User: The target is a C40 family peptidase from Bacillota.

Target sequence: MGVPYVWGGTAPDGWDCSGYTQYVMKENGITIPRTAVEQYNTGTAVNKTDLKAGDLVFFTTYKPGASHVGFYMGDGKFIHASSAAKEVTINSLSEDYYTQHYIGARRYIQ

Starting antibody Fv, numbered sequentially along each chain: VH: EVKLVESGEGLVKPGGSLKLSCAASGFTFSSYAMSWVRQTPEKRLDWVAYIRKSGSGAYYADTVKGRFTISRDNARNTLYLQMSSLKSEDTAMYYCTRNHILPYESYMDVWGTGTTVTVSS VL: DIVMTQSQKFMSTSVGDRVSVTCKASQNVYEAVAWYQQKSGQSPKVVIYSASFRFSGVPDRFTGSGSGTDFTLTISNVQSEDLAEYFCHQSKQDPQTFGGGTKLEIK

Backbone model:
Amino acid sequence: MGVPYVWGGTAPDGWDCSGYTQYVMKENGITIPRTAVEQYNTGTAVNKTDLKAGDLVFFTTYKPGASHVGFYMGDGKFIHASSAAKEVTINSLSEDYYTQHYIGARRYIQ
Amino acid sequence: EVKLVESGEGLVKPGGSLKLSCAASGFTFSSYAMSWVRQTPEKRLDWVAYIRKSGSGAYYADTVKGRFTISRDNARNTLYLQMSSLKSEDTAMYYCTRNHILPYESYMDVWGTGTTVTVSS
Amino acid sequence: DIVMTQSQKFMSTSVGDRVSVTCKASQNVYEAVAWYQQKSGQSPKVVIYSASFRFSGVPDRFTGSGSGTDFTLTISNVQSEDLAEYFCHQSKQDPQTFGGGTKLEIK
Repeated sequence: MGVPYVWGGTAPDGWDCSGYTQYVMKENGITIPRTAVEQYNTGTAVNKTDLKAGDLVFFTTYKPGASHVGFYMGDGKFIHASSAAKEVTINSLSEDYYTQHYIGARRYIQ
Repeated sequence: EVKLVESGEGLVKPGGSLKLSCAASGFTFSSYAMSWVRQTPEKRLDWVAYIRKSGSGAYYADTVKGRFTISRDNARNTLYLQMSSLKSEDTAMYYCTRNHILPYESYMDVWGTGTTVTVSS
Repeated sequence: DIVMTQSQKFMSTSVGDRVSVTCKASQNVYEAVAWYQQKSGQSPKVVIYSASFRFSGVPDRFTGSGSGTDFTLTISNVQSEDLAEYFCHQSKQDPQTFGGGTKLEIK
């Protein structure tokens, strides 16, 4: 159905975007790699039109390739640990920034 | 309509204290991190402080650390800046700002109308 | 701290001209730069974010460019309502810092 929420609002100090996704998946009994690049290279590819809640969404940011990752939540929104916010936050895939920086999605949850 | 309105302006002697408030309306306040930014009489913009959307976590410019406290009351849609040990260089127009968050950067997509703090002998 | 330098404090131009406001960061800030417009007696308003994205409602005559350390806000076909002071801002690293401002005057 949907990705279970483990806890609200704030990433602990010392977690980056892929550490957040790894933690949430671990709390749901699923092991995924530590880095965004490895998470992008390991999961089952999903077309943007086929996104379901719990799919991982990936972006190119300050470096080439998969440098940022979050969880798709449905309704065009995703949740992620943001270095700038210093916490977990929700953004829309339809924002110009995220549209232009999107590189793909991966599914780990059937 | 999204609005931020500051209050608490004052003329204070050096060493004094003042508390600023910022009333937010037209958006879900508890969903946004907030900042204070000040503008000196010379028109220079100085970032002052940042607070996470929950209120758990505050970050300060070095020039105000230990003297200023940023806080928020999400039930009242209000941001605060408690200022103490005020110095003449704290004289400025103080703006409340809403932050739009990207993965490794942010920008202030809403600014309040500003409130004036004057520190003078 | 990352110093943001706007080397031109004042710029004078005419309606219809093209003007470029520059900003230099003291170290790499990637694209973590925003530009703010402040008209006399008003609060600042964001016009450009992430170096080159126009904020909603900003006319397309405003363009931002640059990455790393060198950034430019360009206003094409300048209009009288573009009379304002313009500030760059970096958010790559705390403390967030602003440039000193460039005041655009229209002849």

Model: All structures and outcomes discussed here are computed predictions, not measurements.

User: What does heavy-chain Y59F/P103K do?

Model: It is predicted to impair binding severely, and no reliable complex emerges. In the starting design, heavy-chain P103 nestles among target T61, H68, Y97 and Y98, while heavy-chain Y59 rests against target K86. A charged lysine probably suits the proline's largely aromatic pocket badly, though the step does not separate the mutations.

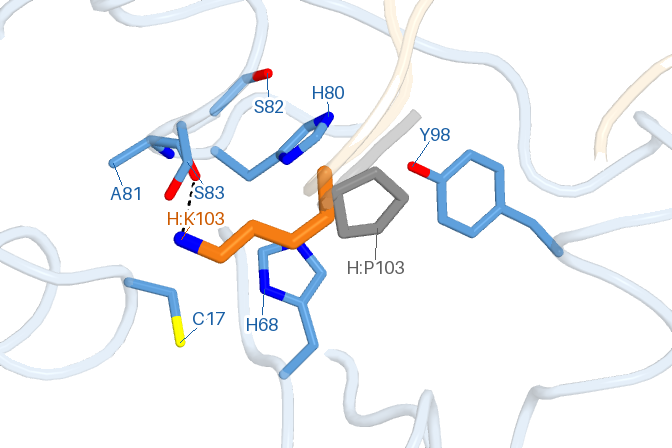
Heavy-chain P103K is shown near target H68, S82 and Y98, with the old side chain gray, the new one orange and target residues blue. Throughout, dashed lines are the polar contacts of just the one model drawn; some don't hold up in repeat predictions, and the text doesn't count them.

User: What about heavy-chain K53S/S54R?

Model: This is a better predicted binder and becomes the running best. Heavy-chain S53 hydrogen-bonds to target E87, replacing the lysine's salt bridge and giving up its bond to the target V88 backbone. Heavy-chain position 54 only grazes E87 with either side chain, so the contacts do not clearly explain the gain.

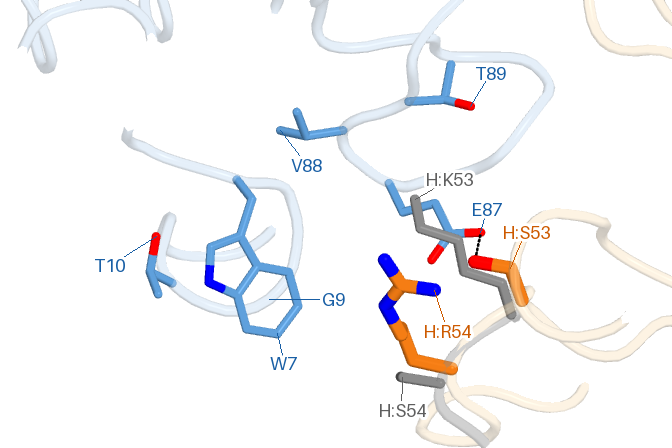
Heavy-chain K53S/S54R is shown with target T10, E87 and V88.

User: How does heavy-chain Y59D/I101E fare?

Model: The predicted effect is negative. The aspartate trades packing against target K86 for a salt bridge, and the glutamate adds a hydrogen bond to the target A85 backbone, but heavy-chain P103 loses its bond to target S82. Partly burying new charges may cost more than these interactions repay.

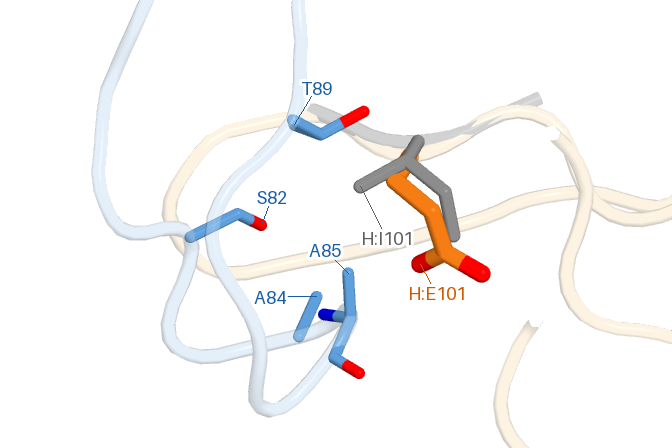
Heavy-chain I101E appears beside target A84, A85 and T89.

User: And heavy-chain R52Y/L102W?

Model: It is a far poorer predicted binder, with no dependable placement on the target. In the running best, heavy-chain R52 forms a salt bridge with target D13, and heavy-chain L102 lies against target Y97 and Y98. Either new aromatic ring may be too bulky.

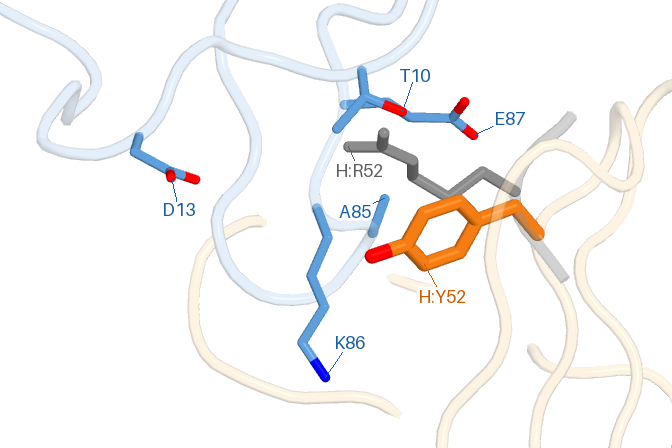
Heavy-chain R52Y is drawn with target D13, K86 and E87.

User: What happens with heavy-chain Y59N/E105D?

Model: The pair is predicted to impair binding. The asparagine hardly reaches target K86, where the tyrosine packs, and the aspartate loses a faint contact with target Y97. Packing also disappears between heavy-chain Y104 and target H68, and between light-chain Y30 and target Y62, suggesting a looser fit.

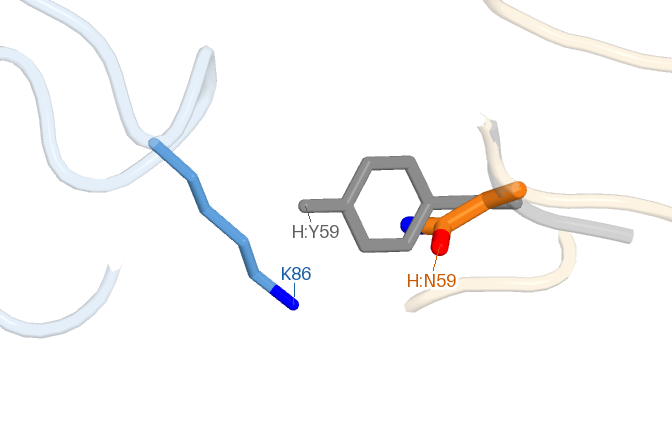
Heavy-chain Y59N is shown beside target K86.

User: What about heavy-chain R52N with light-chain F53W?

Model: The predicted effect is strongly negative. Light-chain F53 normally lies across target D96, Y97 and Q100, where tryptophan might crowd the helix, and asparagine cannot keep the arginine's salt bridge to target D13. The modelled complex is too uncertain to support either explanation.

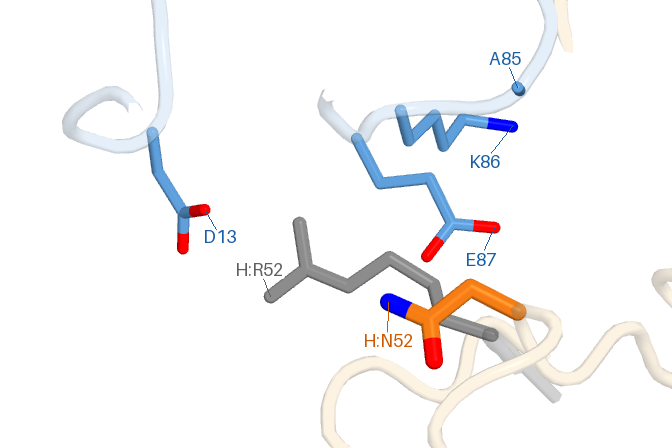
Heavy-chain R52N appears with target D13, K86 and E87.

User: And heavy-chain Y104T with light-chain S50Y?

Model: This step is predicted to impair binding greatly. Heavy-chain Y104 fits against target T61, Y62, H68 and S83 and hydrogen-bonds to the S67 backbone, whereas threonine only skims the site. The new light-chain tyrosine keeps contact with target Y97 and reaches target T61 and H101, apparently without compensating.

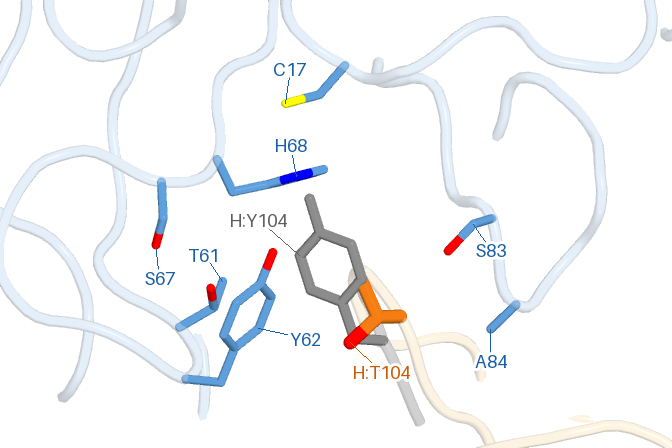
Heavy-chain Y104T is shown among target Y62, S67, H68 and S83.

User: How does heavy-chain R54S/P103A compare?

Model: It is a poorer predicted binder than the running best. Alanine preserves the proline's backbone hydrogen bonds and its contact with target H68, but loses the packing against target T61, Y97 and Y98. Contacts at heavy-chain position 54 stay marginal, so an underfilled pocket is a plausible cause.

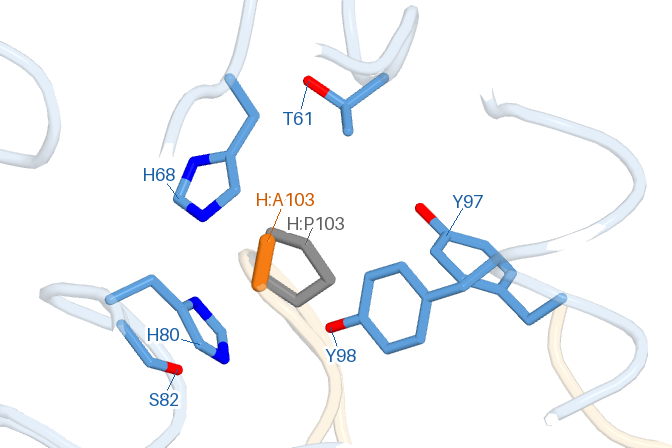
Heavy-chain P103A is drawn with target T61, H68, Y97 and Y98.

User: What does heavy-chain R52N/P103V do?

Model: Its predicted effect is negative. Valine retains much of the proline's packing but misses target Y97, while asparagine keeps target E87 and loses D13 and K86. Neighbouring heavy-chain Y104 also loses its hold on target S67 and H68, which suggests that the loop sits differently.

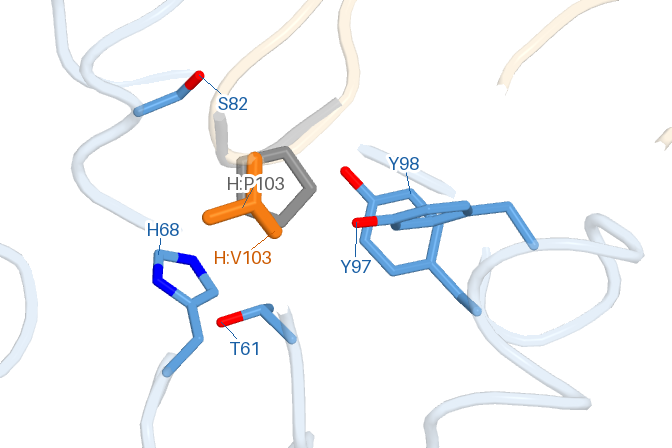
Heavy-chain P103V appears among target T61, H68, Y97 and Y98.

User: What about heavy-chain Y50K with light-chain S50L?

Model: This is a much poorer predicted binder, with no trustworthy bound arrangement. Heavy-chain Y50 ordinarily covers target A85 and hydrogen-bonds to its backbone, while light-chain S50 sits against target Y97. Added charge at the first site or bulk at the second could be responsible.

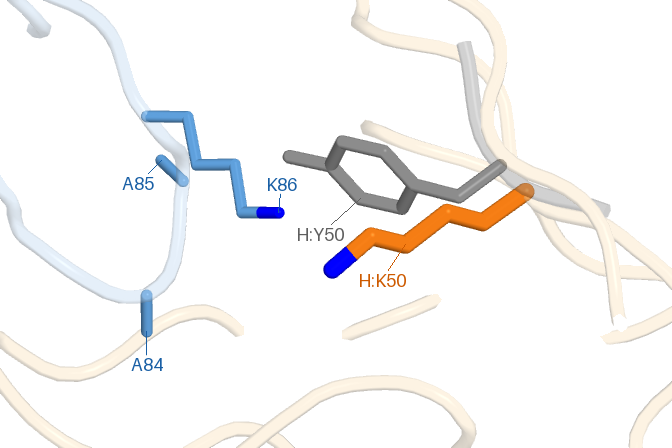
Heavy-chain Y50K is shown near target A84, A85 and K86.

User: And heavy-chain R52T/I101V?

Model: The pair is predicted to improve binding, and both mutations join the running best. Valine keeps the contact with target A85 and the backbone bond to target N91, and adds packing against target T89, perhaps because the smaller side chain seats more snugly. Threonine still touches target E87 but gives up D13 and K86, so the arginine's salt bridge appears dispensable.

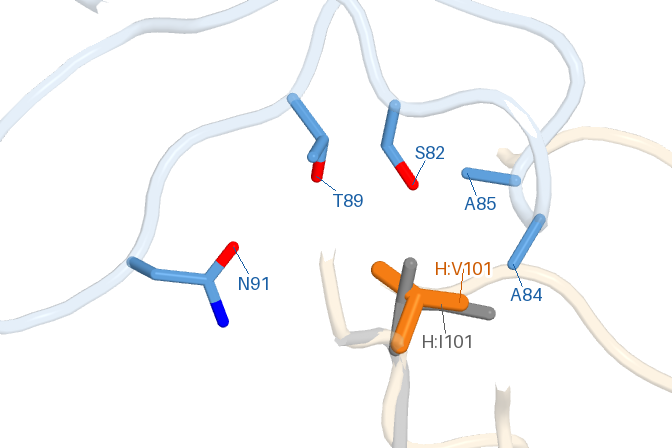
Heavy-chain I101V is drawn with target A85, T89 and N91.

User: How does heavy-chain Y50W/L102V fare?

Model: It is predicted to impair binding sharply. Tryptophan touches target A85 and K86 but lacks the tyrosine's hydrogen bond, and valine loses target Y98 and the backbone bond to S82. Despite some new contacts, the surrounding heavy-chain loop also sheds bonds to target S67, N91 and E95.

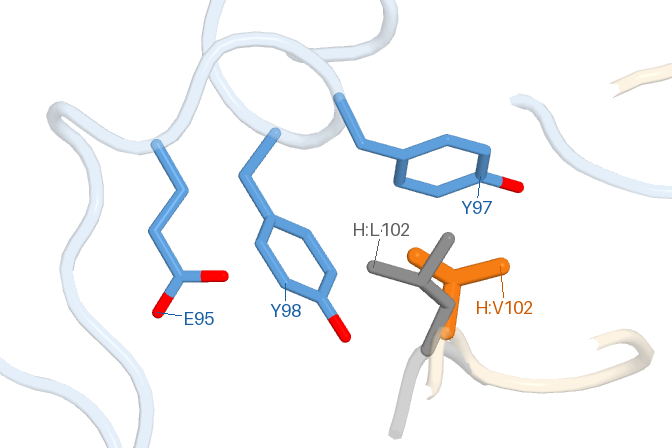
Heavy-chain L102V appears beside target E95, Y97 and Y98.

User: What happens with heavy-chain H100E/P103L?

Model: The predicted effect is large and negative. Heavy-chain H100 hydrogen-bonds to target E95, whereas glutamate puts a like charge beside it. Leucine reaches more of the pocket than proline does, but loses the backbone pairing with target S83 and A84. Repulsion and a distorted loop may both contribute.

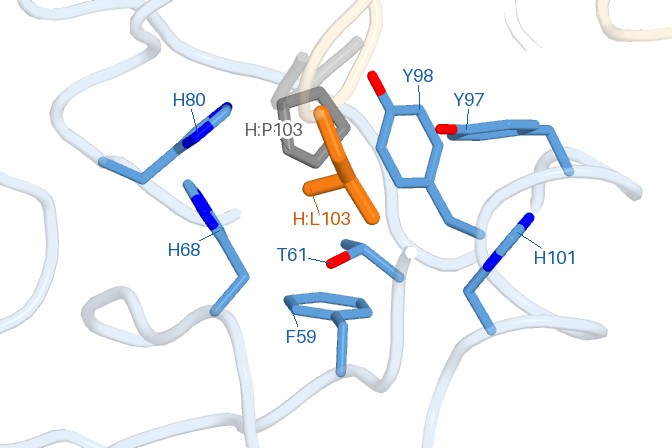
Heavy-chain P103L is shown among target F59, H68, Y98 and H101.

User: What about heavy-chain N99V/S106L?

Model: The predicted effect is positive, making this the running best. Leucine settles against target A84, which serine only brushes, plausibly adding useful nonpolar contact. Heavy-chain position 99 has no stable target contact before or after, so any contribution from valine is probably indirect.

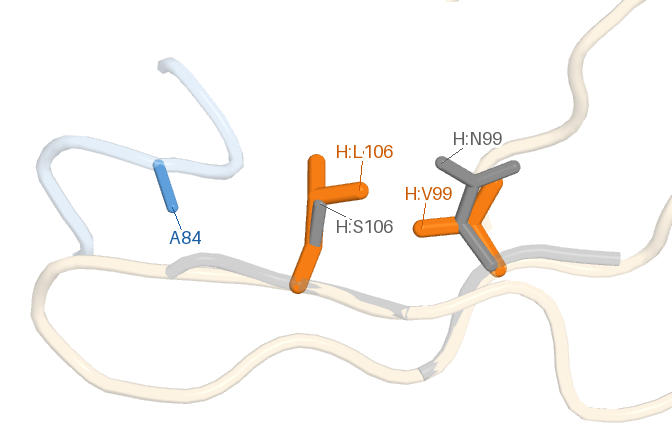
Heavy-chain N99V/S106L is drawn with target A84.

User: And heavy-chain L102M/E105Q?

Model: It is a far poorer predicted binder. Methionine keeps target Y97 and the backbone bond to S82 but loses Y98, suggesting that leucine's shape fits this aromatic pair better. Glutamine, like glutamate, only grazes target A84 and Y97, although removing the charge could matter too.

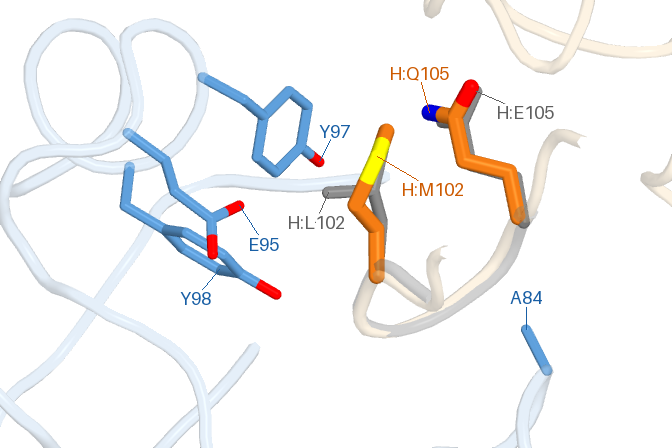
Heavy-chain L102M/E105Q appears with target A84, Y97 and Y98.

User: What does heavy-chain Y59L/E105S do?

Model: It is predicted to impair binding severely. Leucine still rests against target K86 as tyrosine does, and serine loses only a glancing contact with target Y97. These small changes do not explain so large a drop.

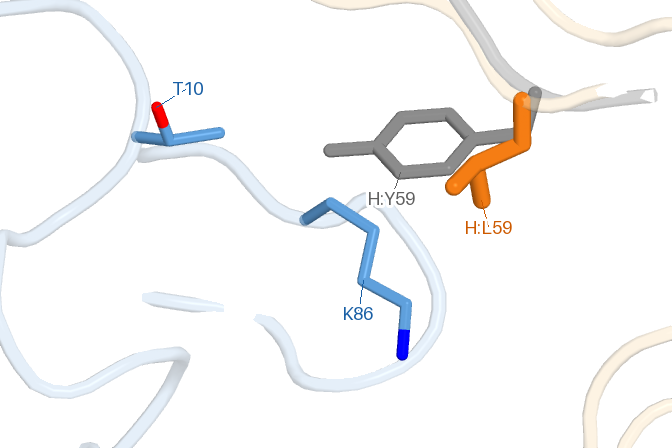
Heavy-chain Y59L is shown near target T10 and K86.

User: How does heavy-chain R54G/L102V compare?

Model: The predicted effect is strongly negative. In the running best, heavy-chain R54 now leans against target G8, a contact glycine loses. Valine again keeps target Y97 while losing Y98 and the bond to S82, so it may be too short for this site.

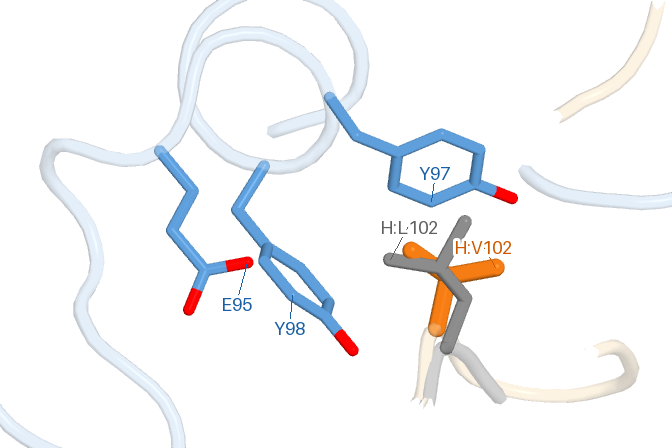
Heavy-chain L102V is drawn beside target E95, Y97 and Y98.

User: Which design is best overall?

Model: It carries heavy-chain R52T/K53S/S54R/N99V/I101V/S106L with the light chain unchanged. It is a far better predicted binder than the start, and its interface is modelled with confidence.

Final sequence: VH: EVKLVESGEGLVKPGGSLKLSCAASGFTFSSYAMSWVRQTPEKRLDWVAYITSRGSGAYYADTVKGRFTISRDNARNTLYLQMSSLKSEDTAMYYCTRVHVLPYELYMDVWGTGTTVTVSS VL: DIVMTQSQKFMSTSVGDRVSVTCKASQNVYEAVAWYQQKSGQSPKVVIYSASFRFSGVPDRFTGSGSGTDFTLTISNVQSEDLAEYFCHQSKQDPQTFGGGTKLEIK

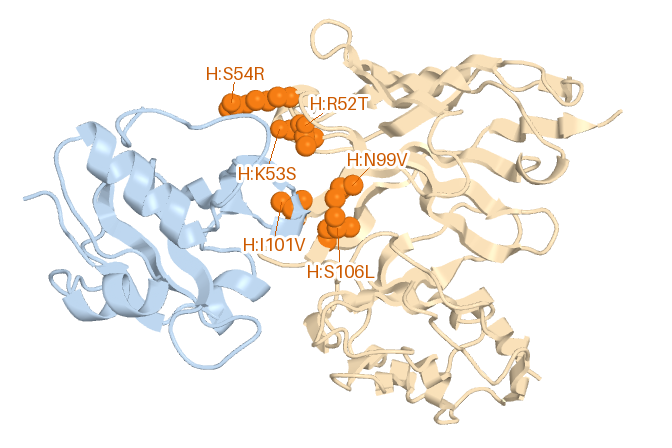
The whole final complex shows the target in pale blue, the binder in pale orange and side chains that differ from the start as orange spheres.

User: What does this target want from a binder?

Model: Because the mutations come in pairs, preferences at single positions are inferences. The predictions favor an interface centred on the heavy-chain CDR3 loop: histidine at 100 to bond with target E95, compact valine at 101 against target A85 and T89, and leucine at 102 spanning target Y97 and Y98. They favor proline at 103, filling the pocket by target H68 while pairing with the S83 and A84 backbone, tyrosine at 104 against target Y62 and H68, and leucine at 106 over target A84.

Around that core, they favor heavy-chain Y50 and Y59 against target A85 and K86, small hydroxyl side chains at heavy-chain 52 and 53 beside target E87, and heavy-chain R54 by target G8. Light-chain Y30 and F53 supply aromatic packing, light-chain S50 stays small beside target Y97, and light-chain D94 pairs with target K86.

The predictions disfavor replacing heavy-chain L102, P103 or Y104 and putting acids at heavy-chain 100 or 101. Every step that replaces heavy-chain E105 also fares worse, despite its faint contacts. Added contacts appear to help only when the central loop keeps its packing and backbone pairing.